# Designing a minibinder for a HEPN domain protein

A phenylalanine sits in a helix near the start of the target, a HEPN domain-containing protein from Gammaproteobacteria. Its ring belongs to a site that mixes oily side chains with charged ones.

Target sequence: MLYSYEFAKRLIEAAESVFQDSAELDEAGRTILYLSSLSCEISLKALLERSGYSSKETKKLSHNLSALLAEVSSCSFASTNQKASSIRSKEVVPGTANGTIGTLLESEISGGSVYPNEIRYGDVVRHYPTEAMLNCAKSVSDWCIQNDGSLVRAQTS

Starting minibinder, 63 residues: MEEDEEEELFEEAIKELAYALVKRYGGGSEEAFEEIAKRLSDLFPEKSVEEYKEIAKEVYEEQ

Backbone model:
């Protein structure tokens, strides 16, 4: 089964388990960031493939979370033809300063320049809010599941 | 080829989680590896406890 929402949810569950057990350790922070980032990648790719993208097209976006988010944002709701850009403004924890899906996935630290390769360096963990990224993964998963089957890819005309 | 990419992502996720569990529990004893493997199997049932135990041992030896 290629990109699945169930796999993305299990990655979140794994990251949550590590967060509850060991949030204060730098090594745990690295794992939480990695699994949360991967969960976002899987949910976004799954939604894109359900929205008319081929597997080749989603693989071309690689691990670039900001590019994946941009492609989802460029899709339109089939019922209204409105752009799905509202994903970017969804708060990762409503009413808190944890940011939005857009600010977390489009930041220089969280974008394609850090995930997946550079997360394995300890300094990234110290500059990156691990709990906020875990909550971001939950919000991306929820948004993608809620809107599964409702989006169509942008036309090129 | 899509199945190959998903398999690679799965394997990388398992190694990363095993890394965190090895750091948490220390490893180096059969009891510790068994506990790590059970935790991995609970979250990702695609492999057996024995397979996860071998992964945990490999991660322990590499640290």

All structures and binding outcomes here were computed, and none was measured. Each variant was built on the baseline, the best design so far, and its replacements were kept only if it came out ahead.

Variant 1. So, E5L+E16D+F44H versus the starting design: the variant was predicted to bind far more weakly. Binder E5 had formed salt bridges with target K45 and K59, binder E16 with target R30 and R120, and binder F44 had covered a patch around target F7. The replacements removed a charge, shortened a side chain and made a ring more polar, leaving no reliable placement to inspect.

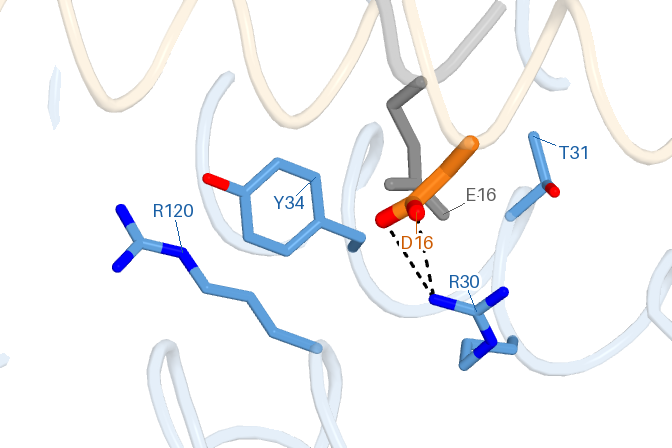
E16D beside target R30, T31, Y34 and R120, with the old side chain gray, the new one orange and target residues blue. Throughout, dashed lines are the polar contacts of just the one model drawn; the text counts only contacts that most of the models share.

Variant 2. Modeled here was E5A+A13Q+L17G+Y19I, which appeared to impair binding severely. Binder L17 had rested on target A14, and binder Y19 on target E27 and R30. The new contacts were uncertain, but glycine offers no side chain and may also have loosened the binder's first helix.

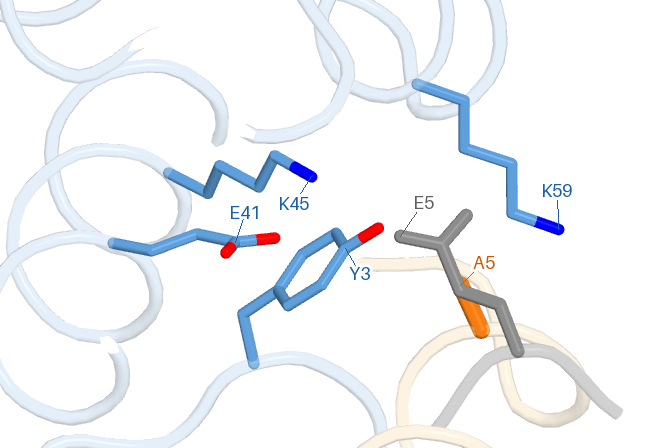
E5A, overlaid on the baseline pose, near target Y3, E41, K45 and K59.

Variant 3. F10Q+A13Q+E16R greatly weakened predicted binding. Binder F10 had leaned against target F7, an oily partner for a polar glutamine. Arginine at binder position 16 would probably repel target R30 and R120, though no dependable structure emerged to confirm that.

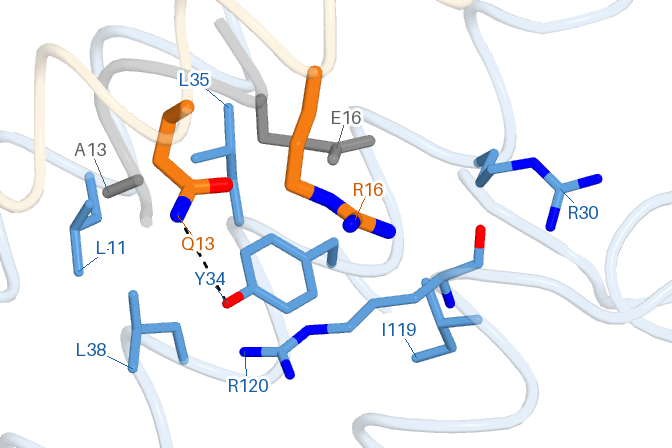
E16R and A13Q among target L11, R30, Y34, L35, L38 and R120.

Variant 4. Honestly, R39A+F44M+E46D looked like a large step backward in the prediction. R39, on the binder's second helix, had hydrogen-bonded to target S17 and paired with target D21. Alanine can do neither, and binder F44 lost its ring too, so either loss could explain why the complex became uncertain.

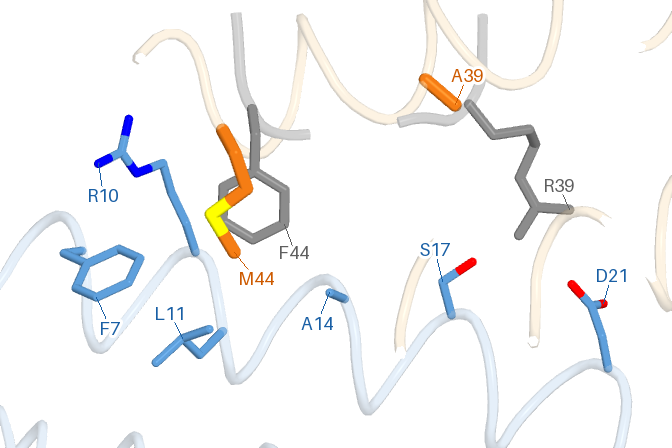
F44M and R39A facing target F7, R10, L11, A14, S17 and D21.

Variant 5. Against the baseline, D4S+R24A+K53M was predicted to bind more weakly. Binder positions 4 and 53 had no lasting target contact before or after, while position 24 went from grazing target D21 and S22 to grazing S22 and L25. Binder M1 and E5 lost their bonds to target K59, which the local changes did not explain.

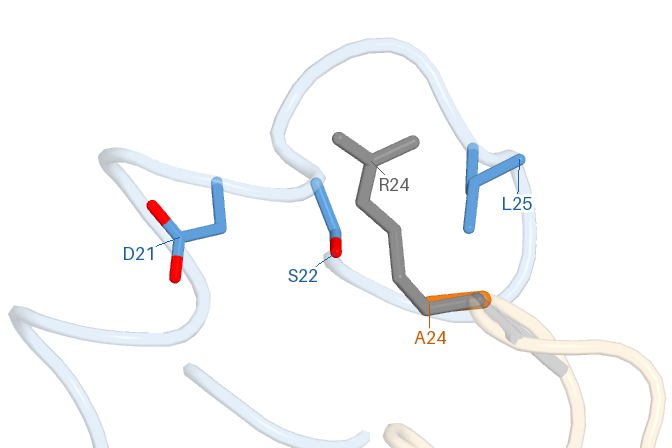
R24A near target D21, S22 and L25.

Variant 6. In the model, E11P+E12G+Y19F appeared to damage binding badly. Binder E11 had no regular partner, and E12 only brushed target Y34. The variant could not be placed with confidence, perhaps because adjacent proline and glycine disrupted the first helix. The effect of Y19F could not be separated out.

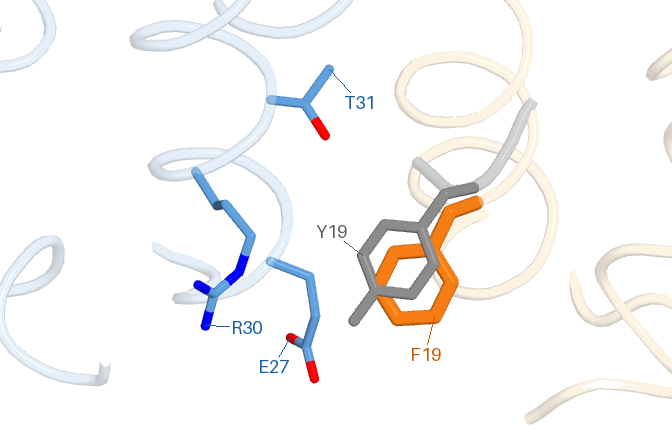
Y19F beside target E27, R30 and T31.

Variant 7. E12F+A13K+R24P sharply reduced computed binding. Binder A13 had sat lightly against target L11, Y34, L35 and L38, a greasy setting for a long, charged lysine. That mismatch, or proline within the helix, may explain why no clear arrangement emerged.

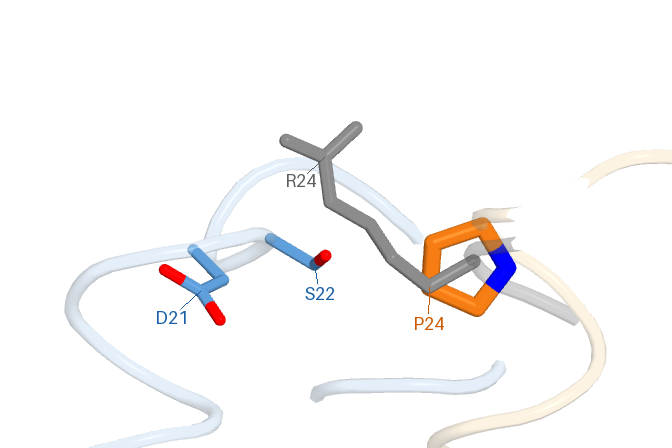
R24P, overlaid on the baseline pose, near target D21 and S22.

Variant 8. E5V+E16D+L43I+E46Q looked like a major setback for predicted binding. Valine gave up the charge behind binder E5's salt bridges, and aspartate may have been too short to span target R30 and R120 as binder E16 had. The resulting geometry was too doubtful to tell.

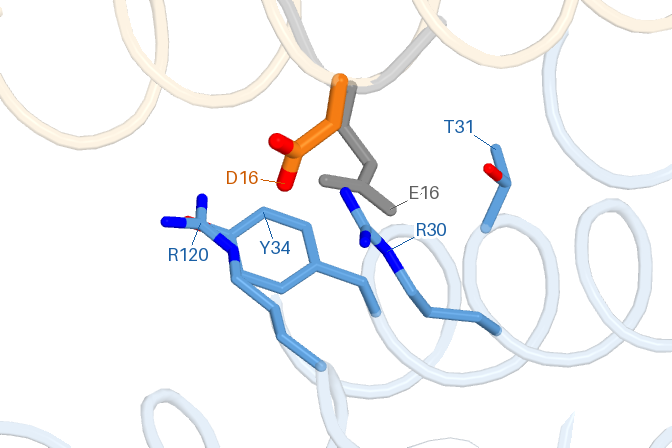
E16D, overlaid on the baseline pose, with target R30, T31, Y34 and R120.

Variant 9. So, K23E+R39H+F44L versus the baseline: much weaker binding was predicted. Binder K23 had lain against target E27, where glutamate would bring like charges together. Histidine probably lacked binder R39's reach toward target D21, although the new contacts could not be trusted.

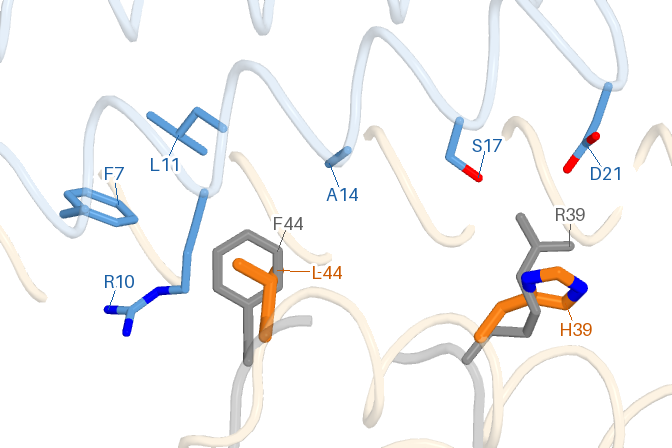
F44L and R39H opposite target F7, R10, L11, A14, S17 and D21.

Variant 10. Modeling E6D+A13L+R39Q+E46L suggested heavily impaired binding. No convincing complex formed. Leucine matches the oily target residues around binder A13, so any trouble there was probably its size. Glutamine also removed the charge that binder R39 had offered target D21.

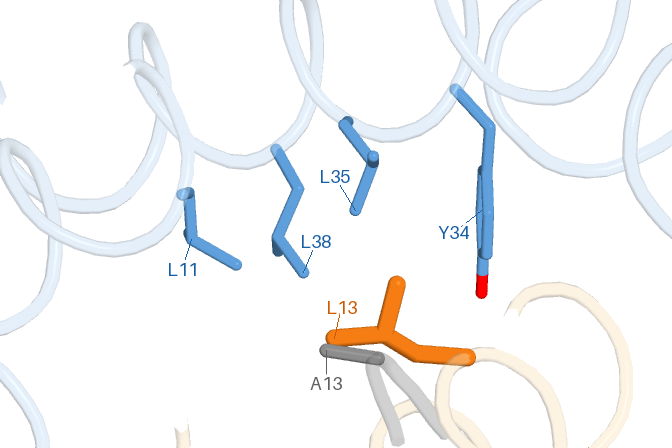
A13L among target L11, Y34, L35 and L38.

Variant 11. E2L+E8K+F10W+L43H strengthened predicted binding and became the baseline. Binder position 2 left target S55 and K59 for target L2, an oily partner for its new leucine. Binder W10 kept the contact with target F7 and added R10, which binder F44 relinquished. Binder H43 still met target A14, and K8 stayed off the interface. Binder M1 lost its bond to target K59, but binder E5 escaped the like charge of target E41. No single replacement could take the credit.

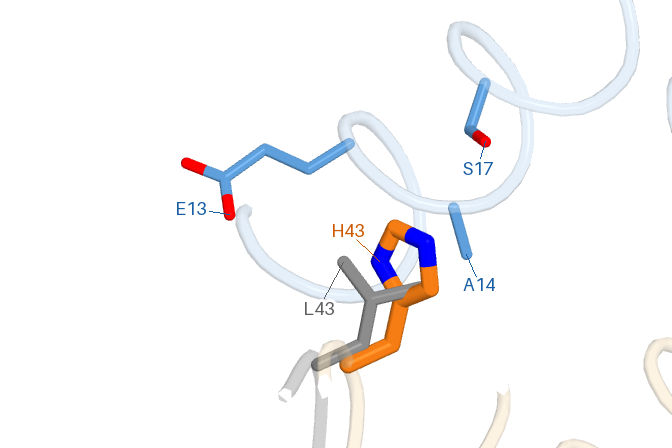
L43H beside target E13, A14 and S17.

Variant 12. Frankly, W10T+H43E+E46Q looked far worse in the prediction. Threonine removed the broad ring that had covered target F7 and R10, while glutamine could not keep the salt bridge that binder E46 now made with target R10. Where this variant would sit remained unclear.

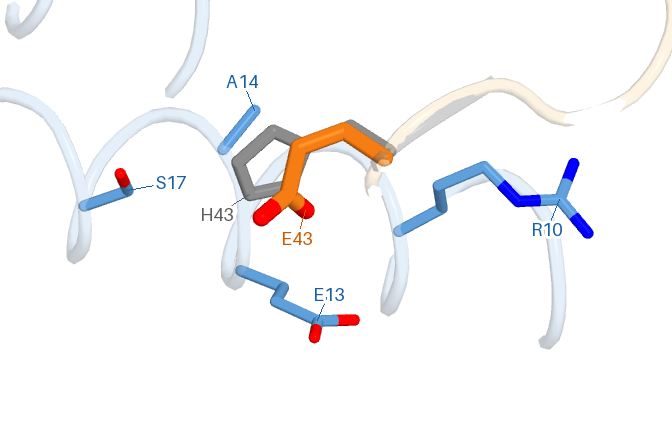
H43E near target R10, E13, A14 and S17.

Variant 13. Compared with the baseline, E12Q+A13Y+R39Q+E46Q was expected to bind much more weakly. It neutralized the binder's partners for target D21 and R10 and put a large ring where alanine had skimmed target L11, L35 and L38. Lost attraction and crowding were both plausible, with no firm structure to decide between them.

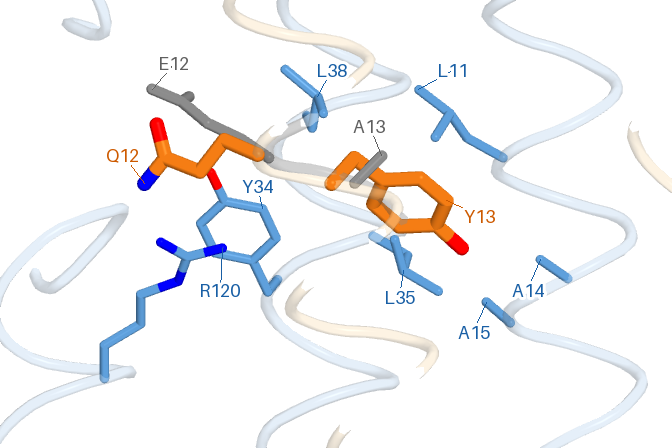
A13Y and E12Q, overlaid on the baseline pose, with target L11, Y34, L35, L38 and R120.

Variant 14. Modeled in this case was E12A+E16K+H43R, which appeared to hurt binding greatly. Binder E12 had made a backbone hydrogen bond with target R120, and binder E16 had bridged target R30 and R120. The placement became unreliable, plausibly because the binder presented more positive charge to an arginine-rich surface.

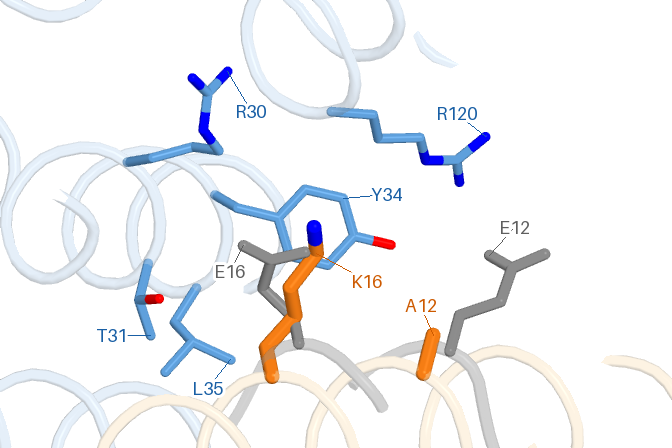
E16K and E12A facing target R30, T31, Y34, L35 and R120.

Variant 15. E3S+W10L+Y19F greatly strengthened predicted binding and became the baseline. Binder E3 had lacked a steady partner, whereas S3 nestled against target L2 and hydrogen-bonded to its backbone. Binder L10 kept target F7 but released R10, and binder F19 met target E27 and R30 as tyrosine had. Nearby, binder L2, E5 and E6 gained contacts with target F7, Y3 and the S4 backbone, respectively. A closer fit between the two chains' N-terminal ends may explain the gain, though no replacement was tested alone.

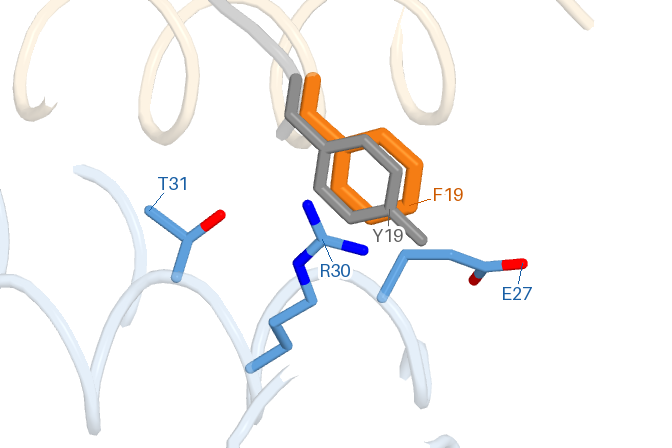
Y19F alongside target E27, R30 and T31.

Variant 16. Honestly, E6L+L9I+H43L+F44W looked like a big step backward for modeled binding. Leucine at binder position 6 kept its neighbors and added target I42, but lost the hydrogen bonds to target S4. Binder I9 traded target I42 for F7, binder L43 lost the backbone hydrogen bond with target R10, and binder W44 left target L11 for R10 and A14. The new packing apparently did not repay those losses.

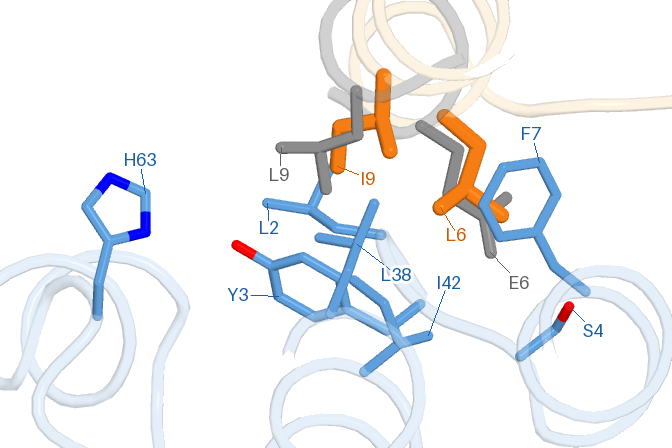
E6L and L9I among target L2, Y3, S4, F7, L38 and I42.

Variant 17. So, L2M+S3E+E12D+R39K versus the baseline: predicted binding was far weaker. Binder M2, E3 and K39 all lost steady contact with the target, and binder E6 no longer bonded to target S4. Binder E12 had rested on target Y34 and paired with R120, but the shorter D12 only grazed them. Keeping a charge did not preserve its salt bridge.

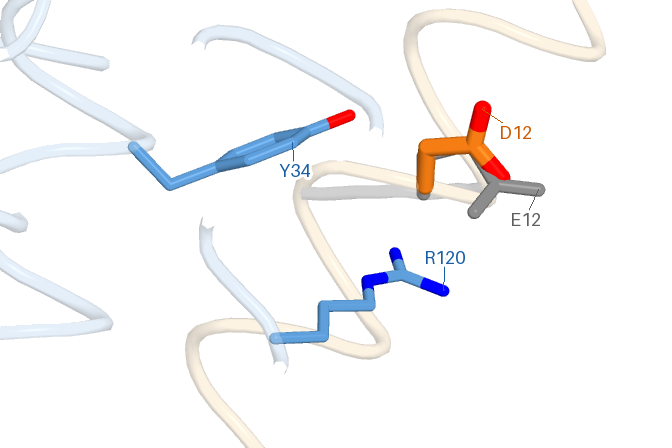
E12D next to target Y34 and R120.

Variant 18. When modeled, E6A+A13S+F19Y+E46W appeared to impair binding severely. The binder shifted: A6 lost hold of the target, and binder S3 and E5 came away from target L2 and Y3, respectively. Binder W46 lay against target F7 and R10 in place of a salt bridge. Binder S13 touched only lightly and Y19 kept the same partners, so they seemed less likely causes.

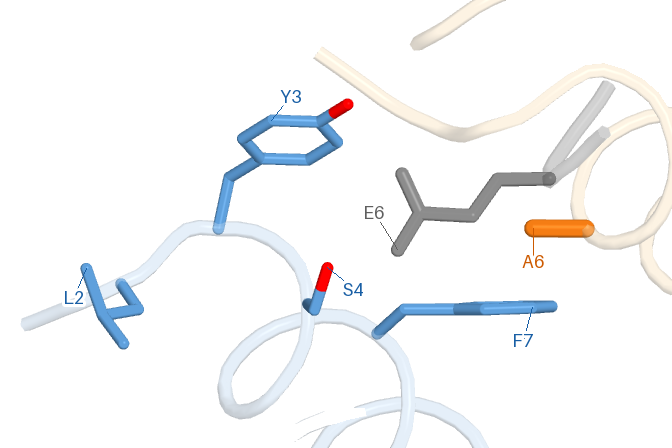
E6A near target L2, Y3, S4 and F7.

Variant 19. F19W+R24A+H43F greatly weakened predicted binding. Binder W19 kept target E27 but lost R30, and binder A24 gave up target D21. Binder F43 added contacts with target E13 and S17, yet binder L9, E12 and E16 lost links to target I42, Y34 and R120, respectively. The larger rings may have nudged the first helix out of place.

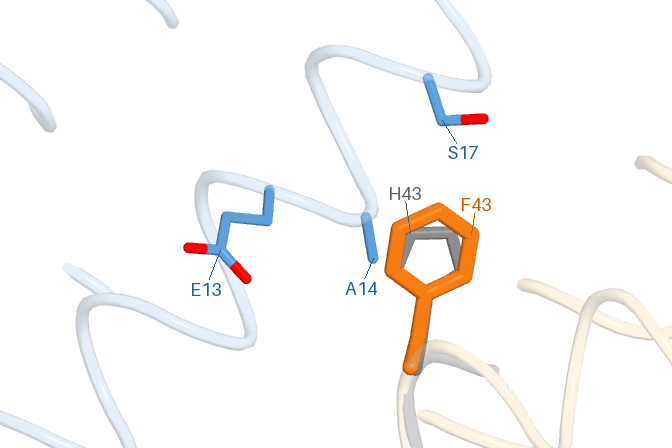
H43F beside target E13, A14 and S17.

The best design was variant 15, carrying E2L+E3S+E8K+F10L+Y19F+L43H relative to the start. It was predicted to bind far better than the starting design, with a confidently modeled interface.

Final sequence: MLSDEEEKLLEEAIKELAFALVKRYGGGSEEAFEEIAKRLSDHFPEKSVEEYKEIAKEVYEEQ

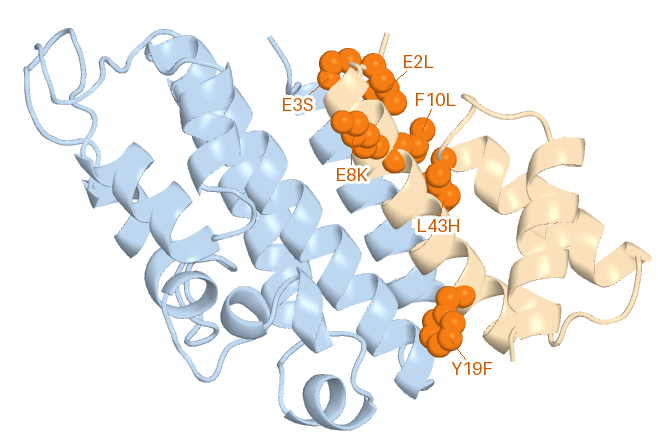
The final complex, with the target pale blue, the binder pale orange and side chains that differ from the start as orange spheres.

The predictions favored a binder whose N-terminal end hugged the target's own: leucine at position 2 against target F7, serine at 3 bonding to the target L2 backbone, and glutamate at 6 bonding to target S4. Along the first helix, they favored leucines at 9 and 10 for target L38, I42 and F7, a small alanine at 13, full-length glutamates at 12 and 16 for the target's R120 and R30 patch, and phenylalanine at 19. Binder H43 and F44 covered target A14 and L11, while binder E5, R39 and E46 paired with target K59, D21 and R10, respectively.

The predictions disfavored variants that enlarged binder A13, shortened E16 or reversed its charge, replaced E6, R39 or F44, or put proline or glycine into the first helix. Because replacements always came in groups, each of these preferences remains an inference.